# Shaping a minibinder for a Flavobacteriaceae protein

The target is a gluconate 2-dehydrogenase subunit 3 family protein from an unclassified member of the Flavobacteriaceae, or possibly one domain of it.

Target sequence: MKRRKAIQTITLGVGGFGLLNYCKSSPKAYHILEEKNQKLVALLTEAILPAKSEEFPTPESRMEFILNQIGGNMSEEDFEGYKQGLDTFQGLVERTFLKPYEALDYDIQNYTIQRALGHPGELGYFMRKNRQWSLRHFMTSERYMTEYLNYEFIPNRYLGCVSA

The site is mostly helical, mixing nonpolar residues such as Leu92, Phe97 and Ile108 with charged ones such as Arg115. Loops supply Leu98, Asp105, His119 and Pro120. The binder, 64 residues long, meets it mainly through helix 3, with help from helix 1.

Starting binder: MSALKYLVKRFHYYFERGNFKRAMEVLDALALIYEEEGDEDIKFLVDMLLFALELKEAKEEENQ

Predicted starting complex, target first:
């Protein structure tokens, strides 16, 4: 009750402050994923792990979360490898099926993800990052934390406080 | 046209017509290309086409 009000207040306060000038451009704003590629990543990450945003609301949408990871947490080398893996994925699917990923049957779409996850090189890196971000984003939902993790006896959360 | 591109088109020709025996023969030829070249991208392509073939065969058996 009080915790939920504080969370909502903090979120609204950030959004309502007009503090855009304080959030002046990040040095990593140049890590930009084009809109068509954002749509592909959204489809892939949803296929890997559905966000179910109505049942499991999160502070950020799936793509907002991923774009923040790209802009804030990736080196230039890792981002370049991610983009090359994305291009390789699109090219391989189109070479294989003579149509884009979006036009494939769902069973085929899911299998291409499975095969890409185990691929060596940048294709596999790309797909494993998508899976990692899908999982990390889903785990930011409050409902997941309260219903599935059972906060009271999570081992090692306060290891130093158990019996120092 | 490269041998890879040609064989992929031949696979789809037989695959769309339900000639799974001929489609598999084309797939075997594609597999030989990746064995000779060691190209993991070709292996990925072959694995995807094999899955699509098996899926369509299974669906046609269920659909009578």
């Amino acid at each position: 009750m009080k915790r939920r009000k504080a969370i909502q207040t903090i979120t609204l306060g950030v959004g309502g402050f007009g503090l855009l000038n304080y959030c002046k451009s990040s040095p990593k704003a140049y890590h930009i994923l084009e809109e068509k590629n954002q749509k592909l990543v959204a489809l892939l990450t949803e296929a890997i792990l559905p966000a179910k945003s109505e049942e499991f609301p999160t502070p950020e949408s799936r793509m907002e979360f991923i774009l923040n990871q790209i802009g804030g947490n990736m080196s230039e080398e890792d981002f370049e490898g991610y983009k090359q893996g994305l291009d390789t994925f699109q090219g391989l699917v189109e070479r294989t099926f003579l149509k884009p990923y979006e036009a494939l049957d769902y069973d085929i779409q899911n299998y291409t993800i499975q095969r890409a996850l185990g691929h060596p090189g940048e294709l596999g890196y790309f797909m494993r990052k998508n899976r990692q971000w899908s999982l990390r984003h889903f785990m930011t939902s409050e409902r997941y934390m309260t219903e599935y993790l059972n906060y009271e006896f999570i081992p090692n959360r306060y290891l130093g406080c158990v019996s120092a | 046209m490269s041998a890879l591109k040609y064989l992929v088109k031949r696979f789809h020709y037989y695959f769309e017509r339900g000639n799974f025996k001929r489609a598999m023969e084309v797939l075997d030829a594609l597999a030989l290309i990746y064995e000779e070249e060691g190209d993991e991208d070709i292996k990925f392509l072959v694995d995807m086409l094999l899955f699509a073939l098996e899926l369509k065969e299974a669906k046609e058996e269920e659909n009578q």

All structures here are models, so every effect on binding is computed rather than measured. Each step swaps binder residues in the working design, the best one so far, and is judged against it.

## Along helix 3

Q: Lys59 forms a salt bridge with the target's Asp105. What happens on changing lysine 59 to tyrosine?

A: Computed binding goes down, and the swap is dropped. The variant has no reliable pose to inspect, but a neutral tyrosine cannot keep the charge pairing, which may explain the loss.

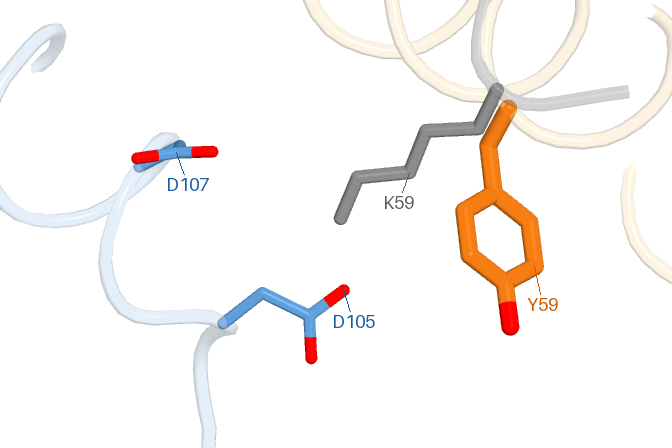
Lysine 59 to tyrosine near Asp105 and Asp107, with the old side chain gray, the new one orange and target residues blue. In every panel, a dashed line is a polar contact in that particular model; some don't hold up in repeat predictions, and the text doesn't count them.

Q: Ala52 only grazes the target's Phe97 and Ile108. How does alanine 52 to phenylalanine fare?

A: Predicted affinity decreases, so alanine stays. The model cannot place this binder with confidence. Perhaps the space that holds a methyl group is too tight for a ring.

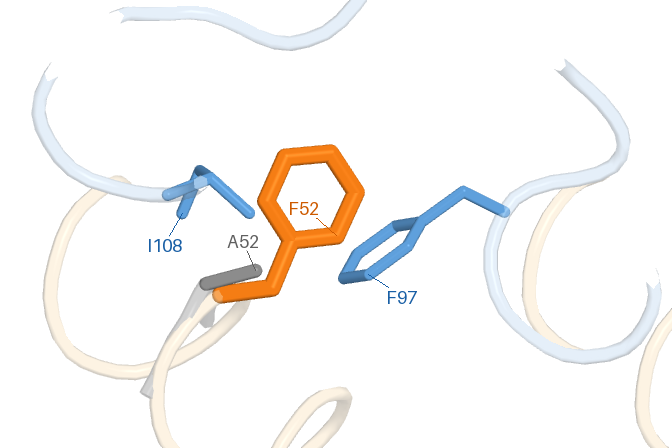
Alanine 52 to phenylalanine, with the target's Phe97 and Ile108.

Q: Phe51 rests against the target's Ile108 and Tyr111, while Lys59 pairs with Asp105. What if phenylalanine 51 to valine is combined with lysine 59 to tyrosine?

A: The modelled interface deteriorates sharply, no dependable pose emerges, and both swaps are discarded. Tyr59 alone cost less, which suggests that valine adds harm, probably by covering less nonpolar surface than the ring.

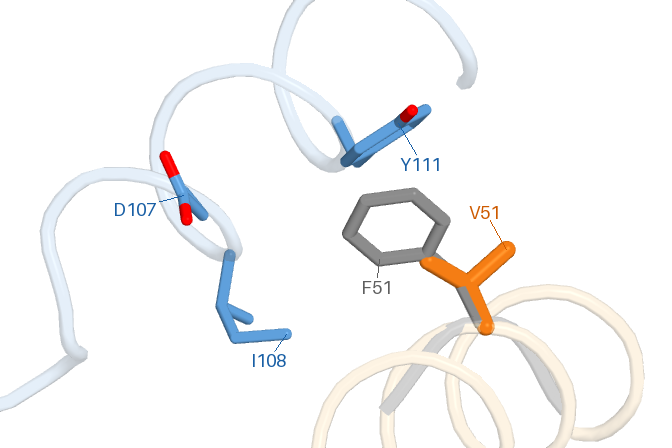
Phenylalanine 51 to valine, with the target's Asp107, Ile108 and Tyr111.

Q: Glu40 lies against the target's loop residues His119 and Pro120. What does glutamate 40 to aspartate do?

A: Computed binding holds level, and the working design stands. The shorter acid only brushes the loop, and the binder's Asp47 loses its packing against the target's Arg115. Neither change seems to matter much.

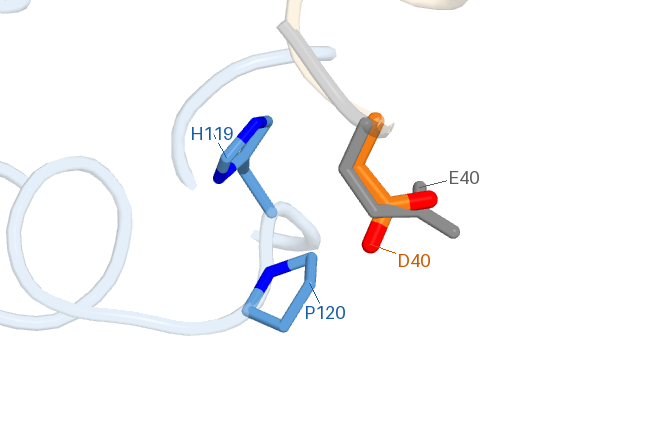
Glutamate 40 to aspartate, with the target's His119 and Pro120.

Q: Leu49 covers the target's Thr96 and Phe97, and Ala52 lightly meets Phe97 and Ile108. What follows from leucine 49 to alanine together with alanine 52 to phenylalanine?

A: The predicted effect is strongly negative, and neither swap is kept. The pose is uncertain. Since the pair fares worse than Phe52 alone, leucine probably supplies useful packing that a nearby ring cannot replace.

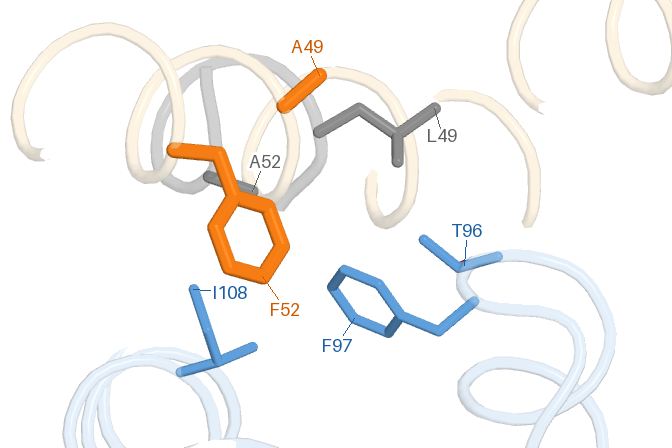
Leucine 49 to alanine and alanine 52 to phenylalanine, laid onto the earlier pose beside the target's Thr96, Phe97 and Ile108.

Q: Leu55 touches the target's Asp107 and Ile108. What comes of leucine 55 to alanine?

A: Predicted affinity is about the same, and leucine remains. Alanine keeps only a faint touch on Asp107, while the binder's Val8 gains contact with the target's Leu98. Bulk at position 55 appears dispensable.

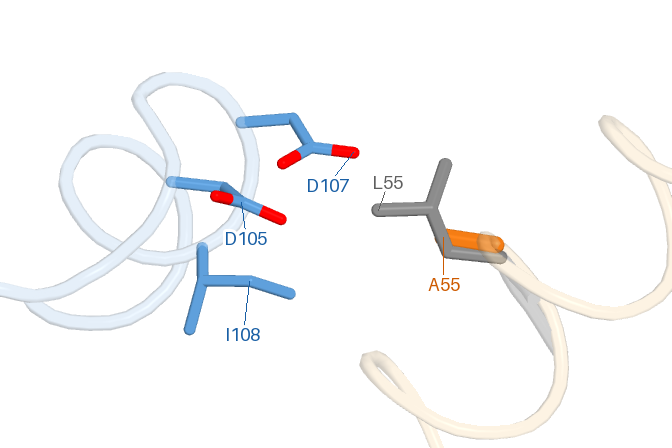
Leucine 55 to alanine, with the target's Asp105, Asp107 and Ile108.

Q: Met48 sits among the target's Thr96, Phe97 and Thr112. How does the site respond to methionine 48 to tryptophan?

A: Computed binding goes down steeply, and the swap is rejected. No trustworthy pose is found. A rigid double ring is probably too large for this central position.

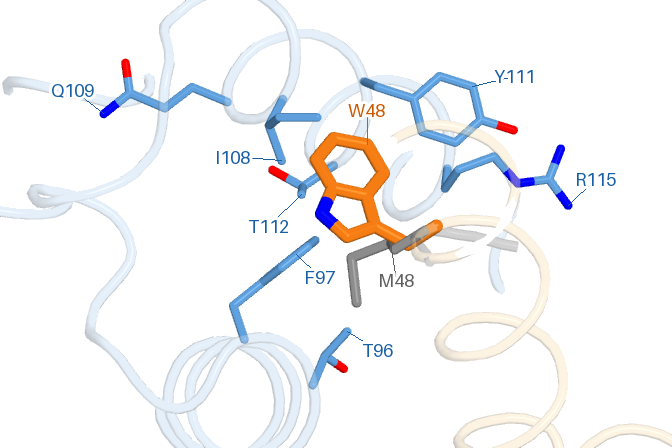
Methionine 48 to tryptophan, laid onto the earlier pose among target residues including Thr96, Phe97 and Thr112.

Q: Ala52, as before, just reaches the target's Phe97 and Ile108. What about alanine 52 to glycine?

A: The predicted effect is negative, again without a reliable pose, so alanine is retained. Glycine removes the methyl group and tends to loosen helices. With phenylalanine also unfavorable, this position seems to suit a small, helix-forming residue.

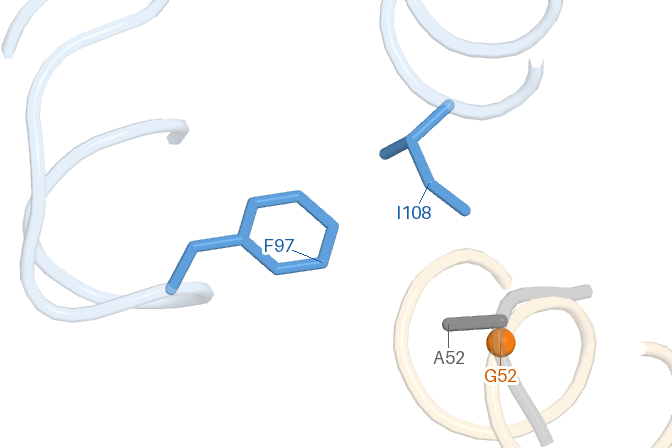
Alanine 52 to glycine, with the target's Phe97 and Ile108.

Q: Glu40 contacts the target's His119 and Pro120. Does glutamate 40 to isoleucine change the picture?

A: The modelled interface rates about as before, and the swap is set aside. Isoleucine leans on His119 but not Pro120, and the binder's Val8 picks up the target's Leu98. A negative charge looks unnecessary here.

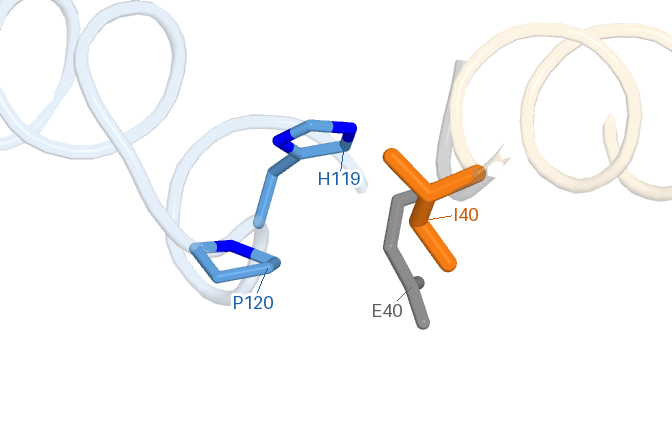
Glutamate 40 to isoleucine, with the target's His119 and Pro120.

## Helix 1 and the target's Leu98

Q: Lys5 has no steady target contact, and Lys9 skims the target's Leu98. What results from lysine 5 to glutamate plus lysine 9 to histidine?

A: Predicted affinity increases, and both swaps enter the working design. His9 settles against Leu98, Glu5 still has no steady partner, and the binder's Asp47 loses its packing against the target's Arg115. The ring may suit leucine better than a flexible lysine does, or reduced positive charge may help. Neither swap is tested alone, so the credit cannot be divided.

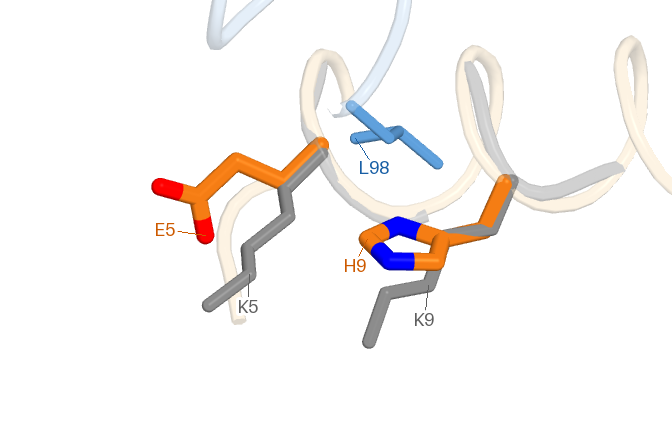
Lysine 9 to histidine and lysine 5 to glutamate, with the target's Leu98.

## The middle of helix 3

Q: Leu45 touches the target's Thr96. What is the effect of leucine 45 to arginine?

A: The modelled interface improves, and Arg45 is carried forward. It lies along the target's Leu92, Arg95 and Thr96, hydrogen bonding to Thr96 and the backbone of Arg95. The binder's Glu5 now forms a salt bridge with Arg95 and Val8 meets Thr96, though Leu55 eases away from Asp107. Arginine's reach and hydrogen bonds probably outweigh its closeness to the like-charged Arg95, a repulsion Glu5 may soften.

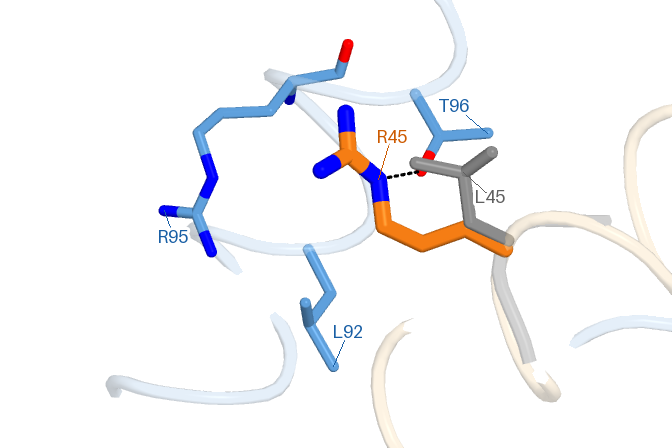
Leucine 45 to arginine, with the target's Leu92, Arg95 and Thr96.

Q: Asp47 makes a salt bridge with the target's Arg115. Where does aspartate 47 to glutamate lead?

A: The predicted effect is neutral, so aspartate stays. Glutamate keeps the bridge, the binder's Lys43 no longer sits close to Arg115, and Leu55 regains the target's Asp107. Either acid seems to serve.

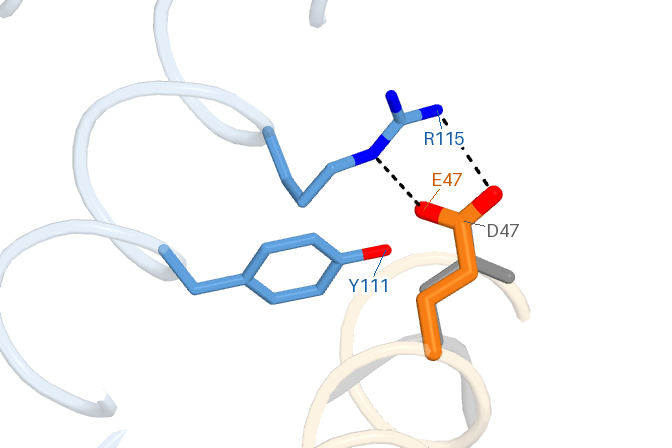
Aspartate 47 to glutamate, with the target's Tyr111 and Arg115.

Q: Met48 started out against the target's Thr96, Phe97 and Thr112, and still touches them. How does methionine 48 to leucine turn out?

A: Computed binding goes up, and Leu48 joins the working design. It gives up Thr96, keeps Phe97 and Thr112, and adds Tyr111 and Arg115. A compact, branched side chain probably fills this space more snugly than methionine, without tryptophan's bulk.

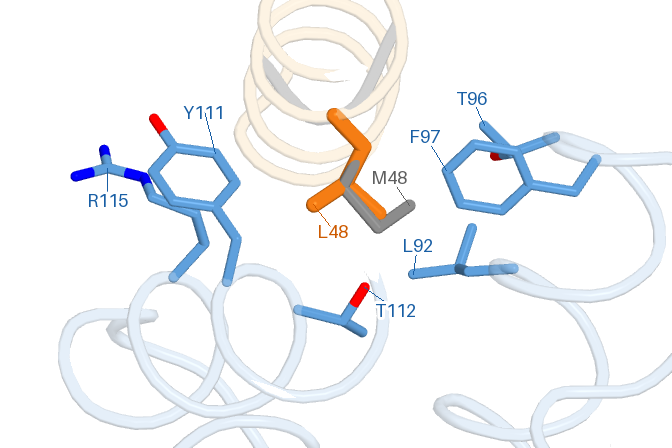
Methionine 48 to leucine among target residues including Phe97, Tyr111, Thr112 and Arg115.

## The margins of the interface and helix 2

Q: Glu40 still rests on the target's His119 and Pro120. What does glutamate 40 to methionine bring?

A: Predicted affinity hardly moves, and the swap is not adopted. Methionine keeps both contacts, and a backbone hydrogen bond to His119 appears. An extra bond in a model need not bring a gain.

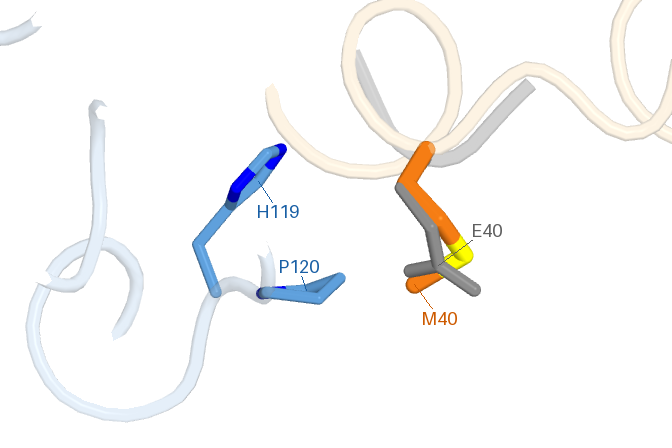
Glutamate 40 to methionine, with the target's His119 and Pro120.

Q: Leu55 now only brushes the target's Asp107 and Ile108. What happens with leucine 55 to lysine?

A: Computed binding is essentially unchanged, so leucine remains. Lysine forms a salt bridge with Asp107, while the binder's Phe51 loses contact with that residue. The two may cancel, or a bridge at the edge may be worth little.

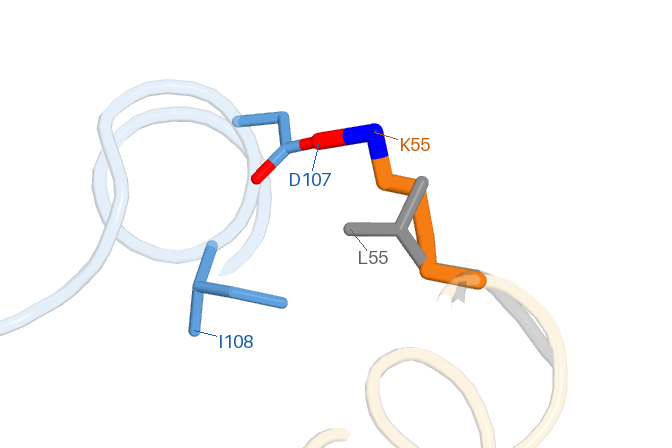
Leucine 55 to lysine, with the target's Asp107 and Ile108.

Q: Val26, on helix 2, has no steady target contact. How does valine 26 to alanine compare?

A: The predicted effect is negligible, and valine is kept. Alanine makes no steady contact either, consistent with a position away from the interface.

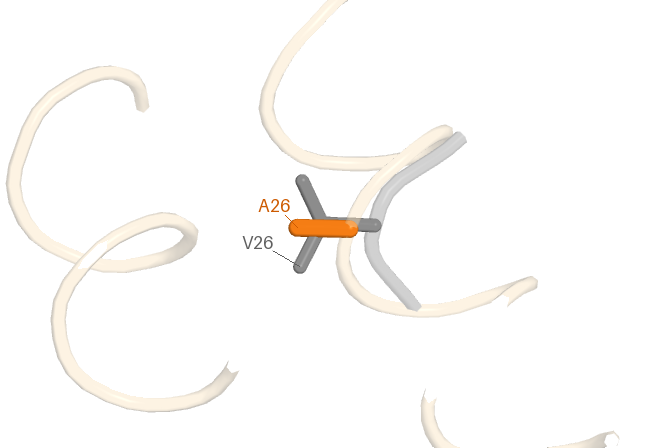
Valine 26 to alanine, with no target residue close enough to draw.

Q: Glu40 lies on the target's His119 and Pro120. What does glutamate 40 to aspartate do in the present working design?

A: The modelled interface is comparable, and glutamate stays. Aspartate now holds both loop contacts, while the binder's Glu5 loses its packing against the target's Arg95. This position again looks tolerant.

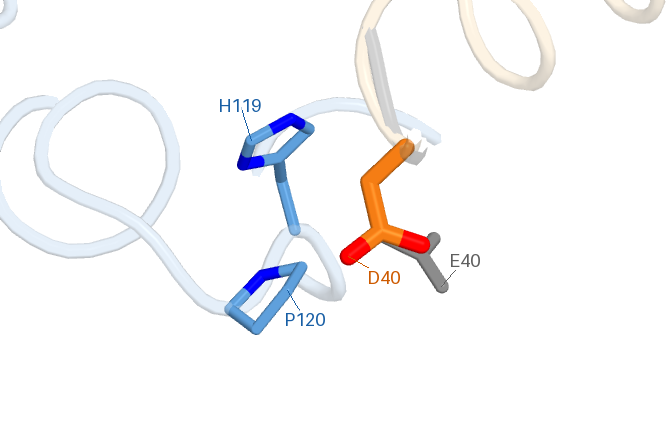
Glutamate 40 to aspartate in the updated binder, with the target's His119 and Pro120.

## What this target wants

The best design carries Glu5, His9, Arg45 and Leu48. Its predicted binding is far better than that of the start, and its interface is modelled with confidence.

Final binder: MSALEYLVHRFHYYFERGNFKRAMEVLDALALIYEEEGDEDIKFRVDLLLFALELKEAKEEENQ

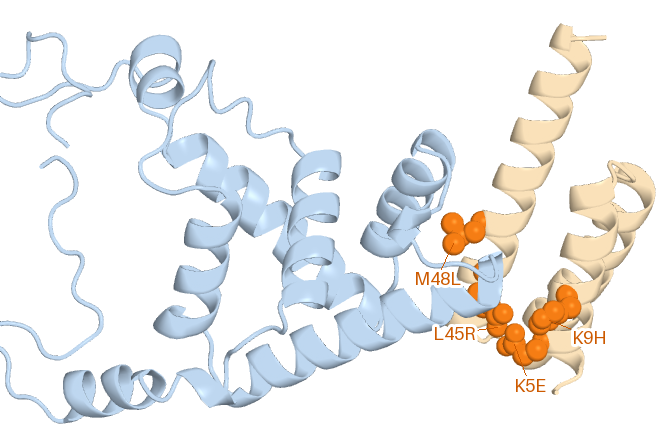
The whole final complex, with the target pale blue, the binder pale orange and side chains that differ from the start as orange spheres.

The predictions favor a closely fitted nonpolar center on helix 3: leucine at 48 against the target's Phe97, Tyr111 and Thr112, and alanine at 52. Leucine at 49 and phenylalanine at 51 also look important, although they were changed only in pairs.

Around that center, they favor arginine at 45 for hydrogen bonds to the target's Thr96 and Arg95 backbone, and lysine at 59, which pairs with Asp105 in the starting model. Either acid suits 47, opposite Arg115. On helix 1, Glu5 and His9 are favored together, ending up beside the target's Arg95 and Leu98. The binder's His12, Asp41 and Phe44 also make contacts but are untested.

Positions 26, 40 and 55 tolerate every swap tried, with no clear predicted gain. The models argue against large rings at 48 or 52, glycine at 52, tyrosine at 59 and, less directly, small side chains at 49 or 51.